# Substitutions in a minibinder against a CarD family regulator

The target is a CarD family transcriptional regulator from Clostridium, possibly a single domain of it.

Target sequence: MVINEQKVFVPNYGAGIMTKVEDSKSYDVNKKYVNIFILIDNINLYIPEDRLLDYRIRNITSKENLDKAFDIIKSKPQTIEKKWSKRYKKNNDKIKEGDFFQMCEVIRDLYYLKSKGTIPPGERRILDKVENMVGSEIALLLGIKIEAALGEIRKLGK

Starting binder sequence: MAKFSEEEIESILRHAIKQAKKRKDKGGPSKVRVILFDDNGYTLSFTADIDNMKFSVLSEEKLQ

Modelled complex:
Amino acid sequence: MVINEQKVFVPNYGAGIMTKVEDSKSYDVNKKYVNIFILIDNINLYIPEDRLLDYRIRNITSKENLDKAFDIIKSKPQTIEKKWSKRYKKNNDKIKEGDFFQMCEVIRDLYYLKSKGTIPPGERRILDKVENMVGSEIALLLGIKIEAALGEIRKLGK
Amino acid sequence: MAKFSEEEIESILRHAIKQAKKRKDKGGPSKVRVILFDDNGYTLSFTADIDNMKFSVLSEEKLQ
């Protein structure tokens, strides 16, 4: 069931606001679209309503989860895969899944690696992507600008 | 391969323009990106410039 102006997270795209498209025309009278306005890059997604679960679109996290998220990002990782190719795939899989806490774990791991030295350009791109994904969700949750949310996340990596 | 009808595209574009005008009235950008998904995971992408009422179609036929 879609509630109008619902705050959602779309894996690979980030947090956004979902609304029903009431006046869409379709050959199939049961085919209804939602619009999702993605905060990152101002992208407007139009998705058939019955496909939302297939794309793992979820409600944004709750404010109660923010302390846990920040604790995850600040924490020392238990283990980090040493082979770059396996680590790269594992982190991309977590981002593709789009779970809030799993994305925080990606940030934690990459901040830890960055603190021990430089990270490869591919992992730097992953870090930028996952920071923006988590940052957009926090920004929407708290009603702040993405840049402010990114600032709070990046403080944790010092 | 499923395709979008002209009526679907027109309806969605009309909705996207209306939403973009609302955002622009509040200081939002004049250029917007629209990605339309079909039932089979294929997409059609556009950019719109509401100041000039122009649309540029960037066909992206496969999403996954």
């Amino acid at each position: 069931m879609v509630i109008n102006e619902q705050k959602v997270f779309v894996p690979n795209y980030g947090a956004g606001i979902m609304t029903k498209v009431e006046d869409s025309k379709s050959y199939d009278v049961n085919k209804k679209y939602v619009n999702i306005f993605i905060l990152i890059d101002n992208i407007n997604l139009y998705i058939p309503e019955d496909r939302l679960l297939d794309y793992r679109i979820r409600n944004i996290t709750s404010k109660e989860n923010l302390d846990k998220a920040f604790d995850i990002i600040k924490s020392k990782p238990q283990t980090i895969e040493k082979k770059w190719s396996k680590r790269y795939k594992k982190n991309n899989d977590k981002i593709k899944e789009g779970d809030f806490f799993q994305m925080c774990e990606v940030i934690r791991d990459l901040y830890y690696l960055k603190s021990k030295g430089t990270i490869p350009p591919g992992e730097r791109r992953i870090l930028d992507k996952v920071e923006n994904m988590v940052g957009s969700e926090i920004a929407l949750l708290l009603g702040i600008k993405i840049e402010a949310a990114l600032g709070e996340i990046r403080k944790l990596g010092k | 391969m499923a395709k979008f009808s002209e009526e679907e595209i027109e309806s969605i574009l009309r909705h996207a323009i209306k939403q973009a005008k609302k955002r622009k009235d509040k200081g939002g950008p004049s250029k917007v990106r629209v990605i339309l998904f079909d039932d089979n995971g294929y997409t059609l992408s556009f950019t719109a410039d509401i100041d000039n009422m122009k649309f540029s179609v960037l066909s992206e036929e496969k999403l996954q």

All structures and binding outcomes described here were computed, and none was measured in an experiment.

1. The first mutant of the binder combined Ser5→Thr and Phe37→Gln. Ser5 lay against target Tyr27, while Phe37, on the binder's first strand, nestled among target Tyr13, Leu45, Ile47 and Tyr55. Predicted affinity decreased sharply from that of the starting design, which remained the current lead. Thr5 made no lasting contact. Gln37 kept the backbone hydrogen bond to target Tyr46, but its side chain reached only Tyr55. A polar amide probably filled this hydrophobic patch poorly, though either substitution could have contributed.

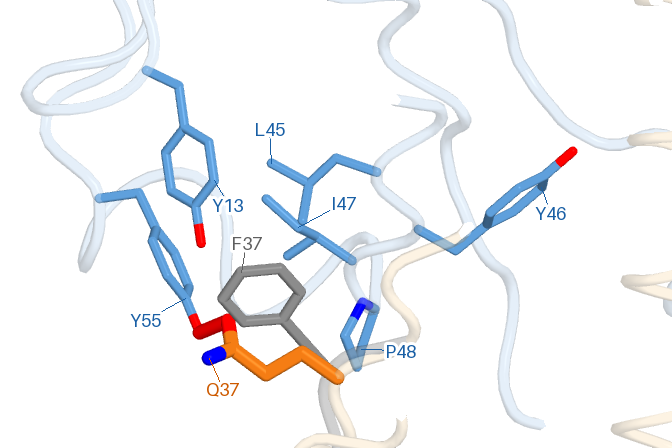
Phe37→Gln near target Tyr13, Leu45, Ile47 and Tyr55, with the old side chain in gray, the new one in orange and the target's residues in blue. Only one of the repeated predictions is pictured each time, with dashes for its possible hydrogen bonds; a bond that most other predictions lack is treated as absent in the text.

2. His15→Phe was paired with Phe37→Asn. His15, on the binder's first helix, touched target Val21, Asn35 and Tyr46 and hydrogen-bonded to the last, and Phe37 occupied the hydrophobic patch. The predicted effect was strongly negative. No reliable complex emerged, so the new contacts could not be read, but losing the ring at 37 was again a plausible cause.

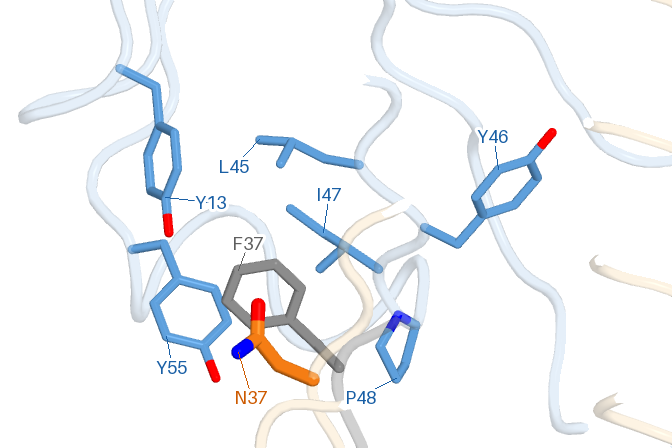
Phe37→Asn, overlaid on the earlier pose, with target Tyr13, Leu45, Ile47 and Tyr55.

3. Next came Glu7→Thr and Gly41→Val. Glu7 hydrogen-bonded to target Tyr27, and Gly41, on the second strand, grazed target Tyr55. Predicted affinity decreased. Thr7 only brushed target Ser26 and Val41 had no persistent partner, although binder Asp38 gained a salt bridge to target Lys31. The lost hydrogen bond may have mattered, or branched valine may have strained a backbone suited to glycine.

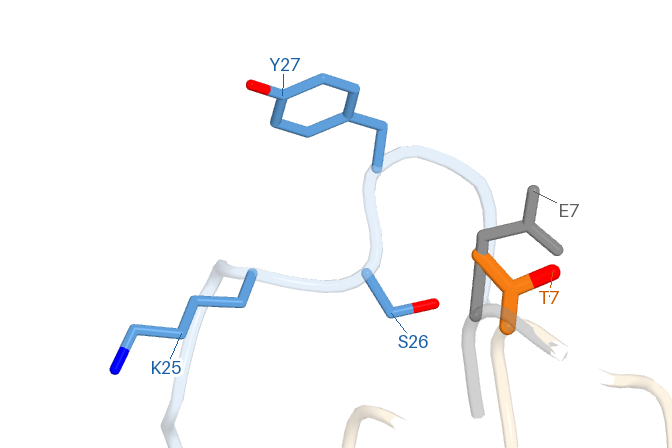
Glu7→Thr beside target Lys25, Ser26 and Tyr27.

4. Ala16→Lys and Leu36→Asn changed neighbors of target Tyr46. Ala16 sat against its ring and hydrogen-bonded to it through the backbone, while Leu36 touched both it and target Tyr33. The result was a large decrease in predicted affinity, and the binder could not be placed with confidence. Lysine may have been too long for the space, and asparagine too polar to replace leucine between aromatic rings.

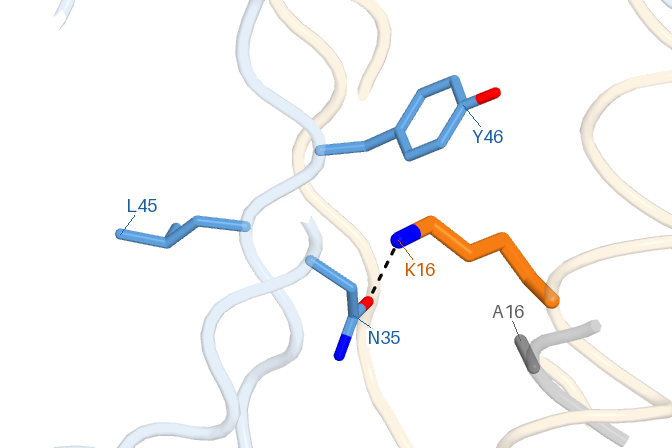
Ala16→Lys with target Asn35, Leu45 and Tyr46.

5. This mutant carried Glu8→Val and Ile35→Trp. Glu8 hydrogen-bonded to target Ser26 and formed a salt bridge with target Lys31. Ile35 touched target Tyr13, Ile43 and Leu45 and paired its backbone with Asn44 and Tyr46. Predicted affinity was essentially unchanged, and neither substitution was kept. Val8 merely skimmed target Tyr33, while Trp35 lost Tyr13 but retained the other partners. Position 35 apparently had room for a larger hydrophobic group.

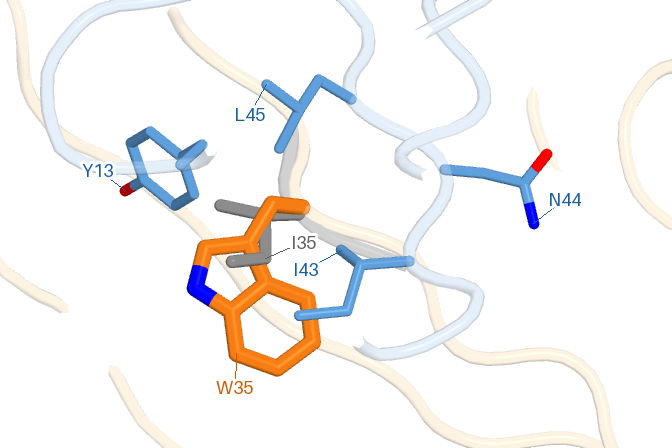
Ile35→Trp with target Tyr13, Ile43, Asn44 and Leu45.

6. Glu8→Asp shortened the partner of target Lys31, and Phe37→Asn removed the ring lying against target Leu45 and Ile47. Predicted affinity decreased steeply, with no trustworthy binding arrangement. Since the preceding mutant had tolerated losing Glu8, and every replacement of Phe37 had accompanied a large decrease, position 37 was the likelier cause.

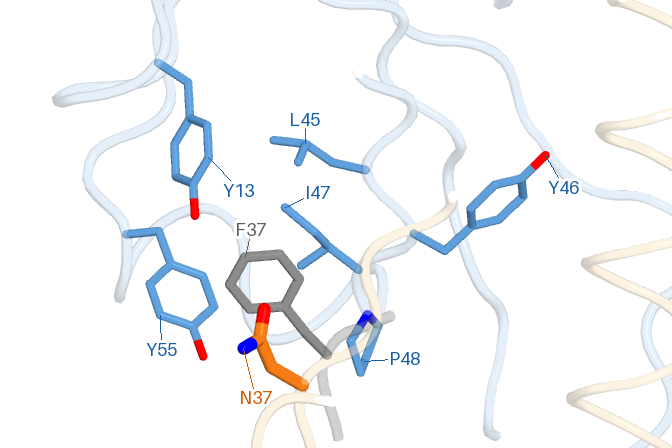
Phe37→Asn, superimposed on the earlier pose, among target Tyr13, Leu45, Ile47 and Tyr55.

7. His15→Leu was tested with Asp39→Pro. His15 supplied a hydrogen bond to target Tyr46. Asp39, in a loop, formed a salt bridge with target Lys31, sat near the like-charged Asp50 and bonded to Arg51 through its backbone. The predicted effect was large and negative. Leu15 still touched target Val21 and Tyr46, but without the hydrogen bond. Pro39 met target Pro48 and kept the Arg51 bond but not the salt bridge. Both polar losses could have been costly.

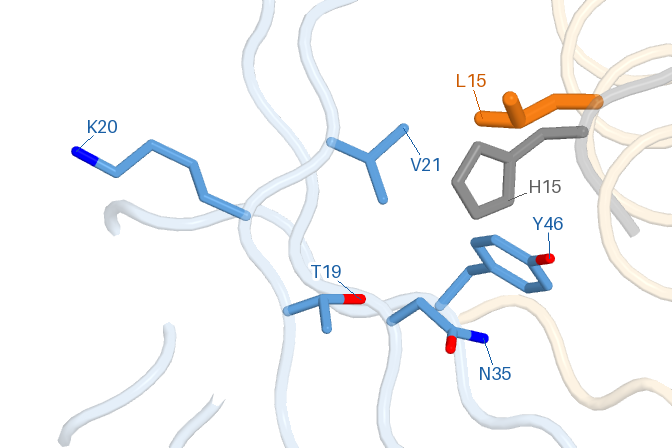
His15→Leu near target Val21, Asn35 and Tyr46.

8. The substitutions here were Ser11→Ala and Arg33→Asn. Ser11 touched target Ser24 and hydrogen-bonded to the backbone of Lys25, while Arg33 lay against target Ile43 and paired its backbone with Asn44. Predicted affinity held about level, so the lead stood. Ala11 rested on target Tyr27, and Asn33 preserved the old contacts while adding a hydrogen bond to Asn44. Position 33 seemed to contribute mainly through its backbone.

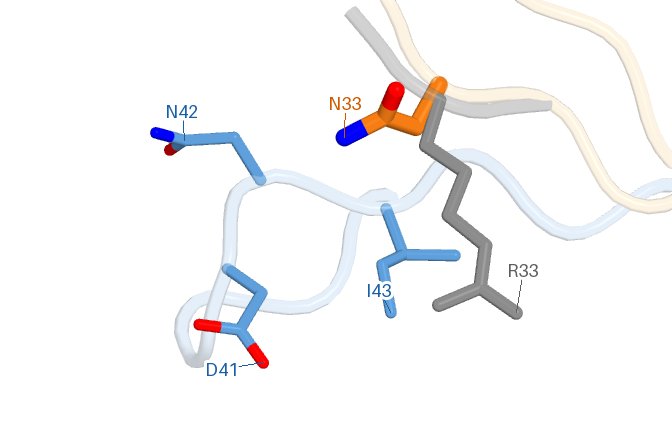
Arg33→Asn beside target Asp41, Asn42 and Ile43.

9. His15→Phe returned, now with Asp39→Met, altering the residues that bonded to target Tyr46 and Lys31, respectively. Predicted affinity decreased. Phe15 touched target Val21 and Tyr46 but could not form the side-chain hydrogen bond, and Met39 had no stable contact. Binder Glu8 also lost its salt bridge to Lys31. As in mutant 7, nonpolar replacements had removed polar links, which probably explained the decline.

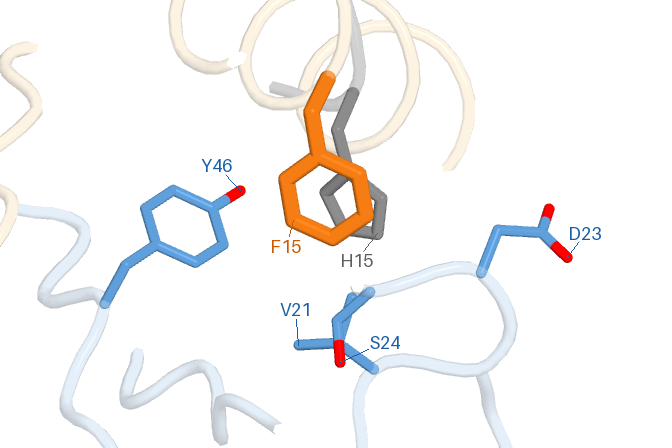
His15→Phe, with the old binder overlaid on the new pose, near target Val21, Asp23, Ser24 and Tyr46.

10. His15→Asn was combined with Asn52→Thr. His15 was the helix's link to target Val21, Asn35 and Tyr46, whereas Asn52 lay in a loop without regular target contact. There was no appreciable change in predicted affinity, and the pair was set aside. Thr52 stayed out of the interface. Asn15 lost Asn35 but kept Val21 and the Tyr46 hydrogen bond, unlike leucine or phenylalanine. This suggested that hydrogen bonding mattered more than a ring here.

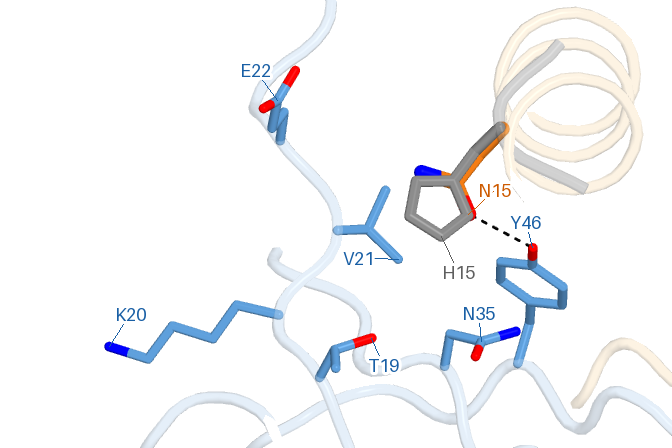
His15→Asn with target Val21, Asn35 and Tyr46.

11. Arg33→Ile and Asp39→Tyr removed a basic residue beside target Ile43 and an acidic one paired with target Lys31. A strongly negative predicted effect followed, and the modelled placement was too uncertain to interpret. Position 33 had tolerated asparagine, whereas every replacement of Asp39 had accompanied a decrease. That pointed toward the lost aspartate without clearing isoleucine.

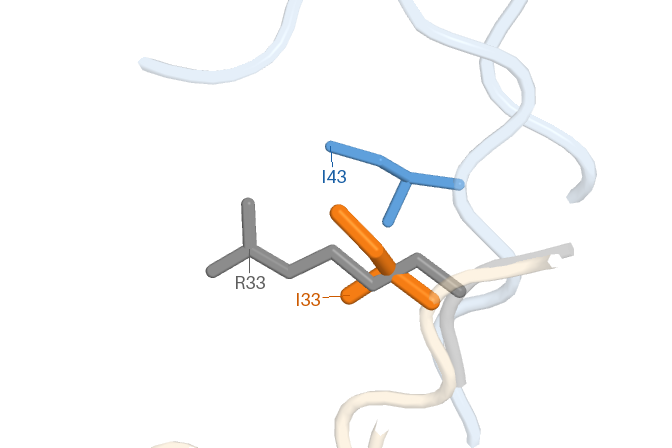
Arg33→Ile next to target Ile43.

12. Lys31→Thr and Asp38→Asn both lay on the binder's first strand. Binder Lys31 had no consistent target partner, and Asp38 only grazed target Pro48 and Tyr55. Predicted affinity increased, and this mutant became the current lead. The new residues touched the target no more than the old ones, so the contacts did not explain the gain. The hydrogen bond from binder Glu7 to target Tyr27 disappeared, suggesting that it was dispensable.

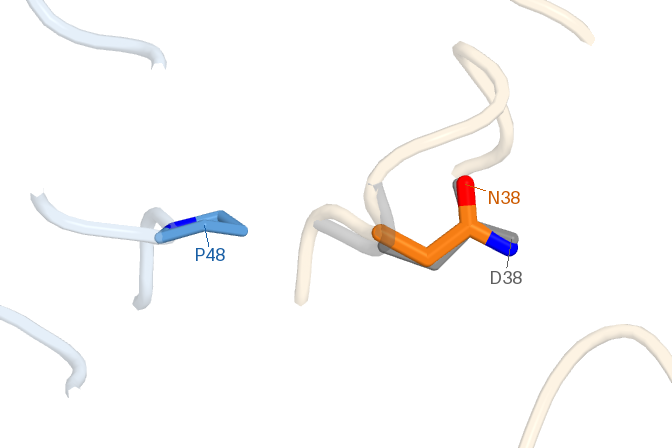
Asp38→Asn near target Pro48.

13. Glu8→Gln and Ile12→Arg were introduced into the new lead. There, Glu8 formed a salt bridge with target Lys31 and a hydrogen bond with target Tyr33, while Ile12 lay against Tyr33 and Tyr46. The predicted effect was negative. Gln8 kept only the hydrogen bond. Arg12 retained both tyrosines and gained a salt bridge to target Asp23, but binder Leu36 lost contact with Tyr33. A long, charged side chain may have disturbed this aromatic cluster, with the lost Lys31 bridge perhaps adding to the cost.

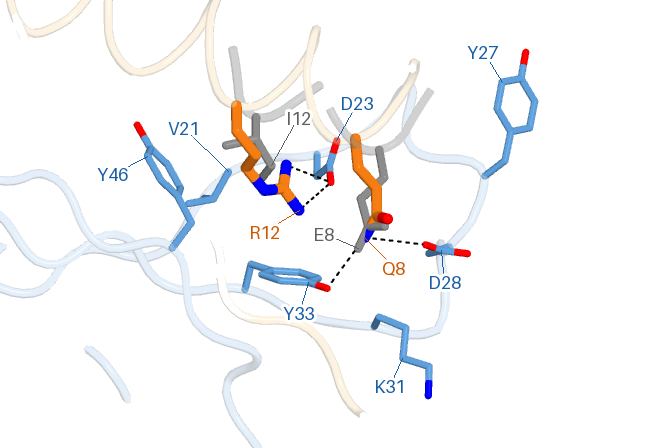
Ile12→Arg and Glu8→Gln with target Asp23, Lys31, Tyr33 and Tyr46.

14. Asn52→Thr was tried with Ser56→Glu, on the third strand. Neither original residue made sustained contact with the target. Predicted affinity increased, making this the current lead, with Thr31 and Asn38 retained. Thr52 and Glu56 also stayed clear of the target, so any benefit was presumably indirect, perhaps through the binder's fold or overall charge.

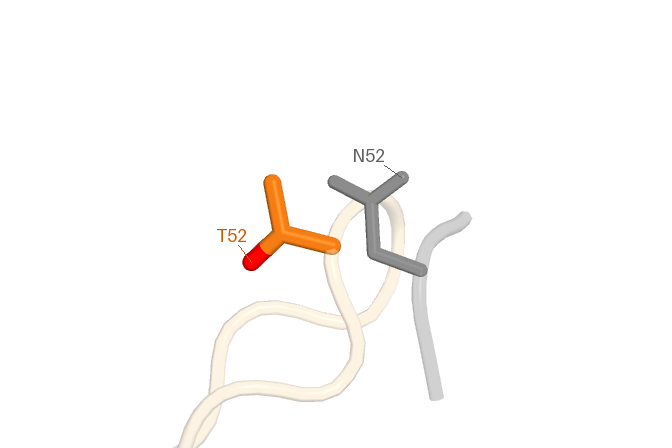
Asn52→Thr, with no target residue close enough to draw.

15. The next pair was Ala20→His and Arg33→Lys. Ala20, on the first helix, lay outside the interface, while Arg33 touched target Ile43 and bonded to Asn44 through its backbone. The predicted effect was neutral, and neither was adopted. His20 found no partner and Lys33 reproduced arginine's contacts, as expected for a conservative exchange.

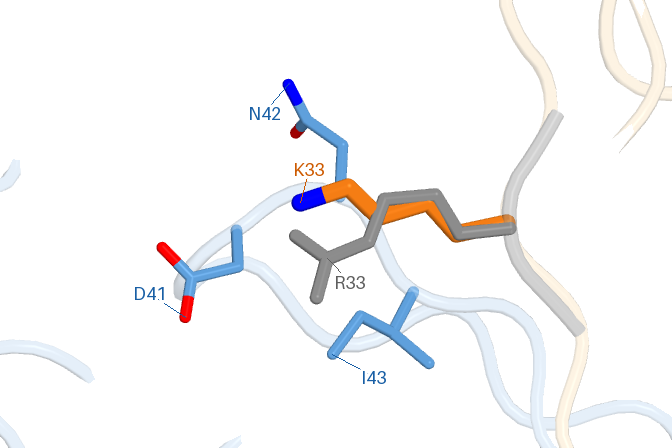
Arg33→Lys beside target Asp41, Asn42 and Ile43.

16. Arg33→Lys, again at the contact with target Ile43 and Asn44, was now joined by Ser45→Thr, at a second-strand position with no regular target partner. The predicted effect was positive, and both substitutions entered the current lead. Lys33 kept the Asn44 bonds but lost Ile43, and Thr45 remained uninvolved, leaving the gain unexplained by contacts. Threonine's preference for strands may have steadied the sheet, although it was never tested alone.

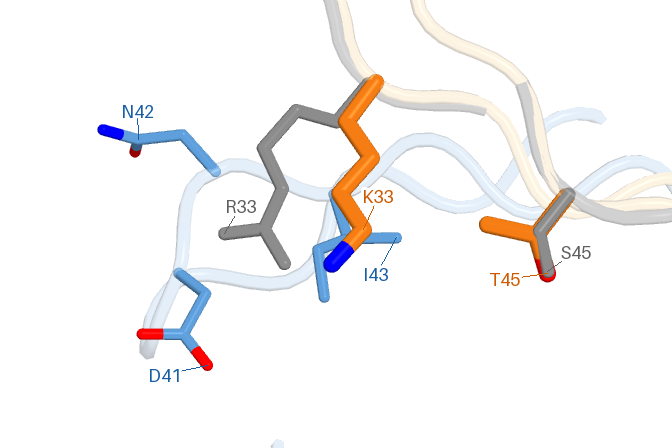
Arg33→Lys and Ser45→Thr, with target Asp41, Asn42 and Ile43.

17. Ile9→Val and Ala20→His changed first-helix residues that did not engage the target. Predicted affinity stayed much the same, and the lead was retained. Neither replacement reached the target, and the helix apparently accommodated both.

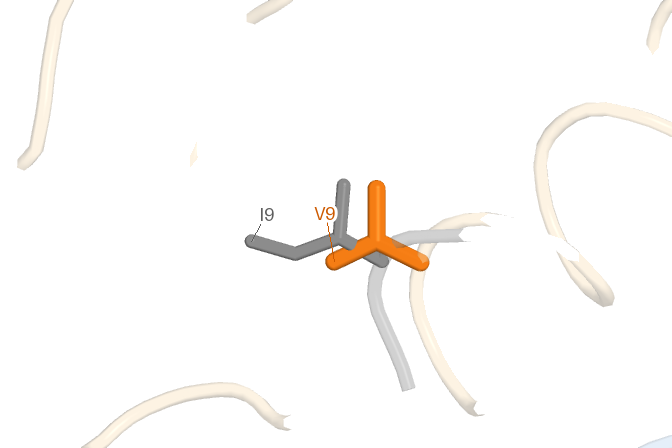
Ile9→Val, with no target residue in drawing range.

18. Gly28→Asn, in a loop, accompanied Asp49→Asn, on the second strand. Both original residues lay outside the interface. No clear shift in predicted affinity resulted, and neither was carried forward. The asparagines made no lasting target contacts either, consistent with permissive positions.

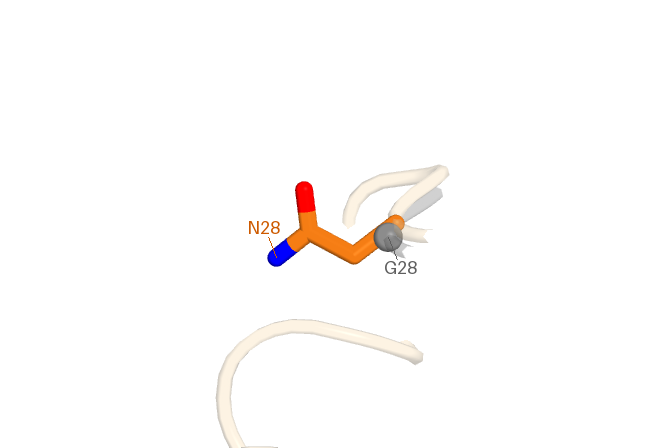
Gly28→Asn, with no target residue near enough to show.

19. Ser11→Ala was paired with Phe55→Tyr. In the current lead, Ser11 rested against target Tyr27, while binder Phe55 had no persistent target contact. Predicted affinity was about the same, so the lead stayed in place. Ala11 kept the Tyr27 contact and binder Tyr55 added none. As in mutant 8, the serine hydroxyl appeared unnecessary.

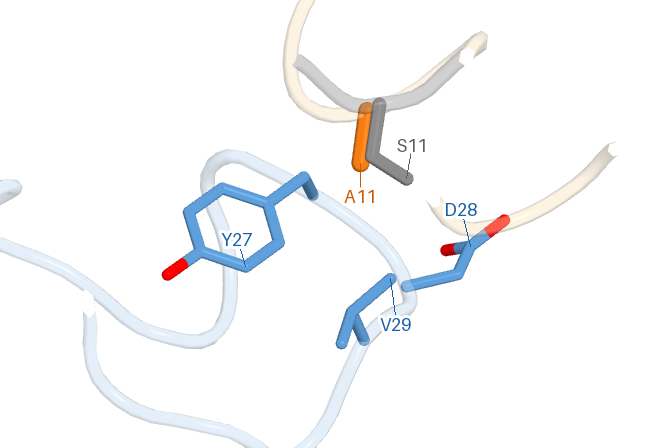
Ser11→Ala with target Tyr27, Asp28 and Val29.

The best design overall was mutant 16, carrying Lys31→Thr, Arg33→Lys, Asp38→Asn, Ser45→Thr, Asn52→Thr and Ser56→Glu. Its interface was modelled with confidence, and its predicted affinity was far above that of the start.

Final binder sequence: MAKFSEEEIESILRHAIKQAKKRKDKGGPSTVKVILFNDNGYTLTFTADIDTMKFEVLSEEKLQ

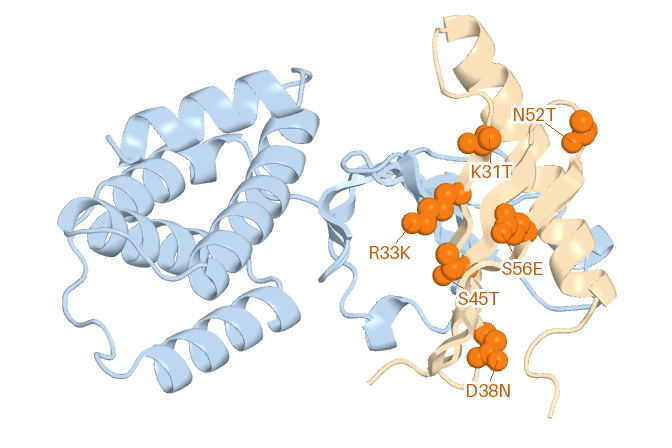
The whole final complex, with the target in pale blue, the binder in pale orange and the side chains that differ from the start as orange spheres.

The predictions favored a binder strand that paired, through residues 33, 35 and 37, with the backbone of target Asn44 and Tyr46. Position 37 suited phenylalanine, covering target Tyr13, Leu45, Ile47 and Tyr55. Position 35 accepted hydrophobic isoleucine or tryptophan, and position 33 accepted arginine, lysine or asparagine. Around target Tyr33 and Tyr46, the favored arrangement was nonpolar Ile12, Val34 and Leu36, a small Ala16, and a hydrogen-bonding histidine or asparagine at 15.

At the edges, the predictions favored keeping Asp39, which in the final model formed a salt bridge with target Arg51. Binder Glu8 paired with target Lys31 but seemed more replaceable, while the untested Arg23 and Leu63 met target Phe37 and Tyr55, respectively.

The changes to avoid, by these predictions, were polar amides at 36 or 37, long basic residues at 12 or 16, nonpolar residues at 15, and loss of the acid at 39, though each was tested only alongside another substitution. The predicted gains came from preserving this core while making modest changes at its margin or away from the target.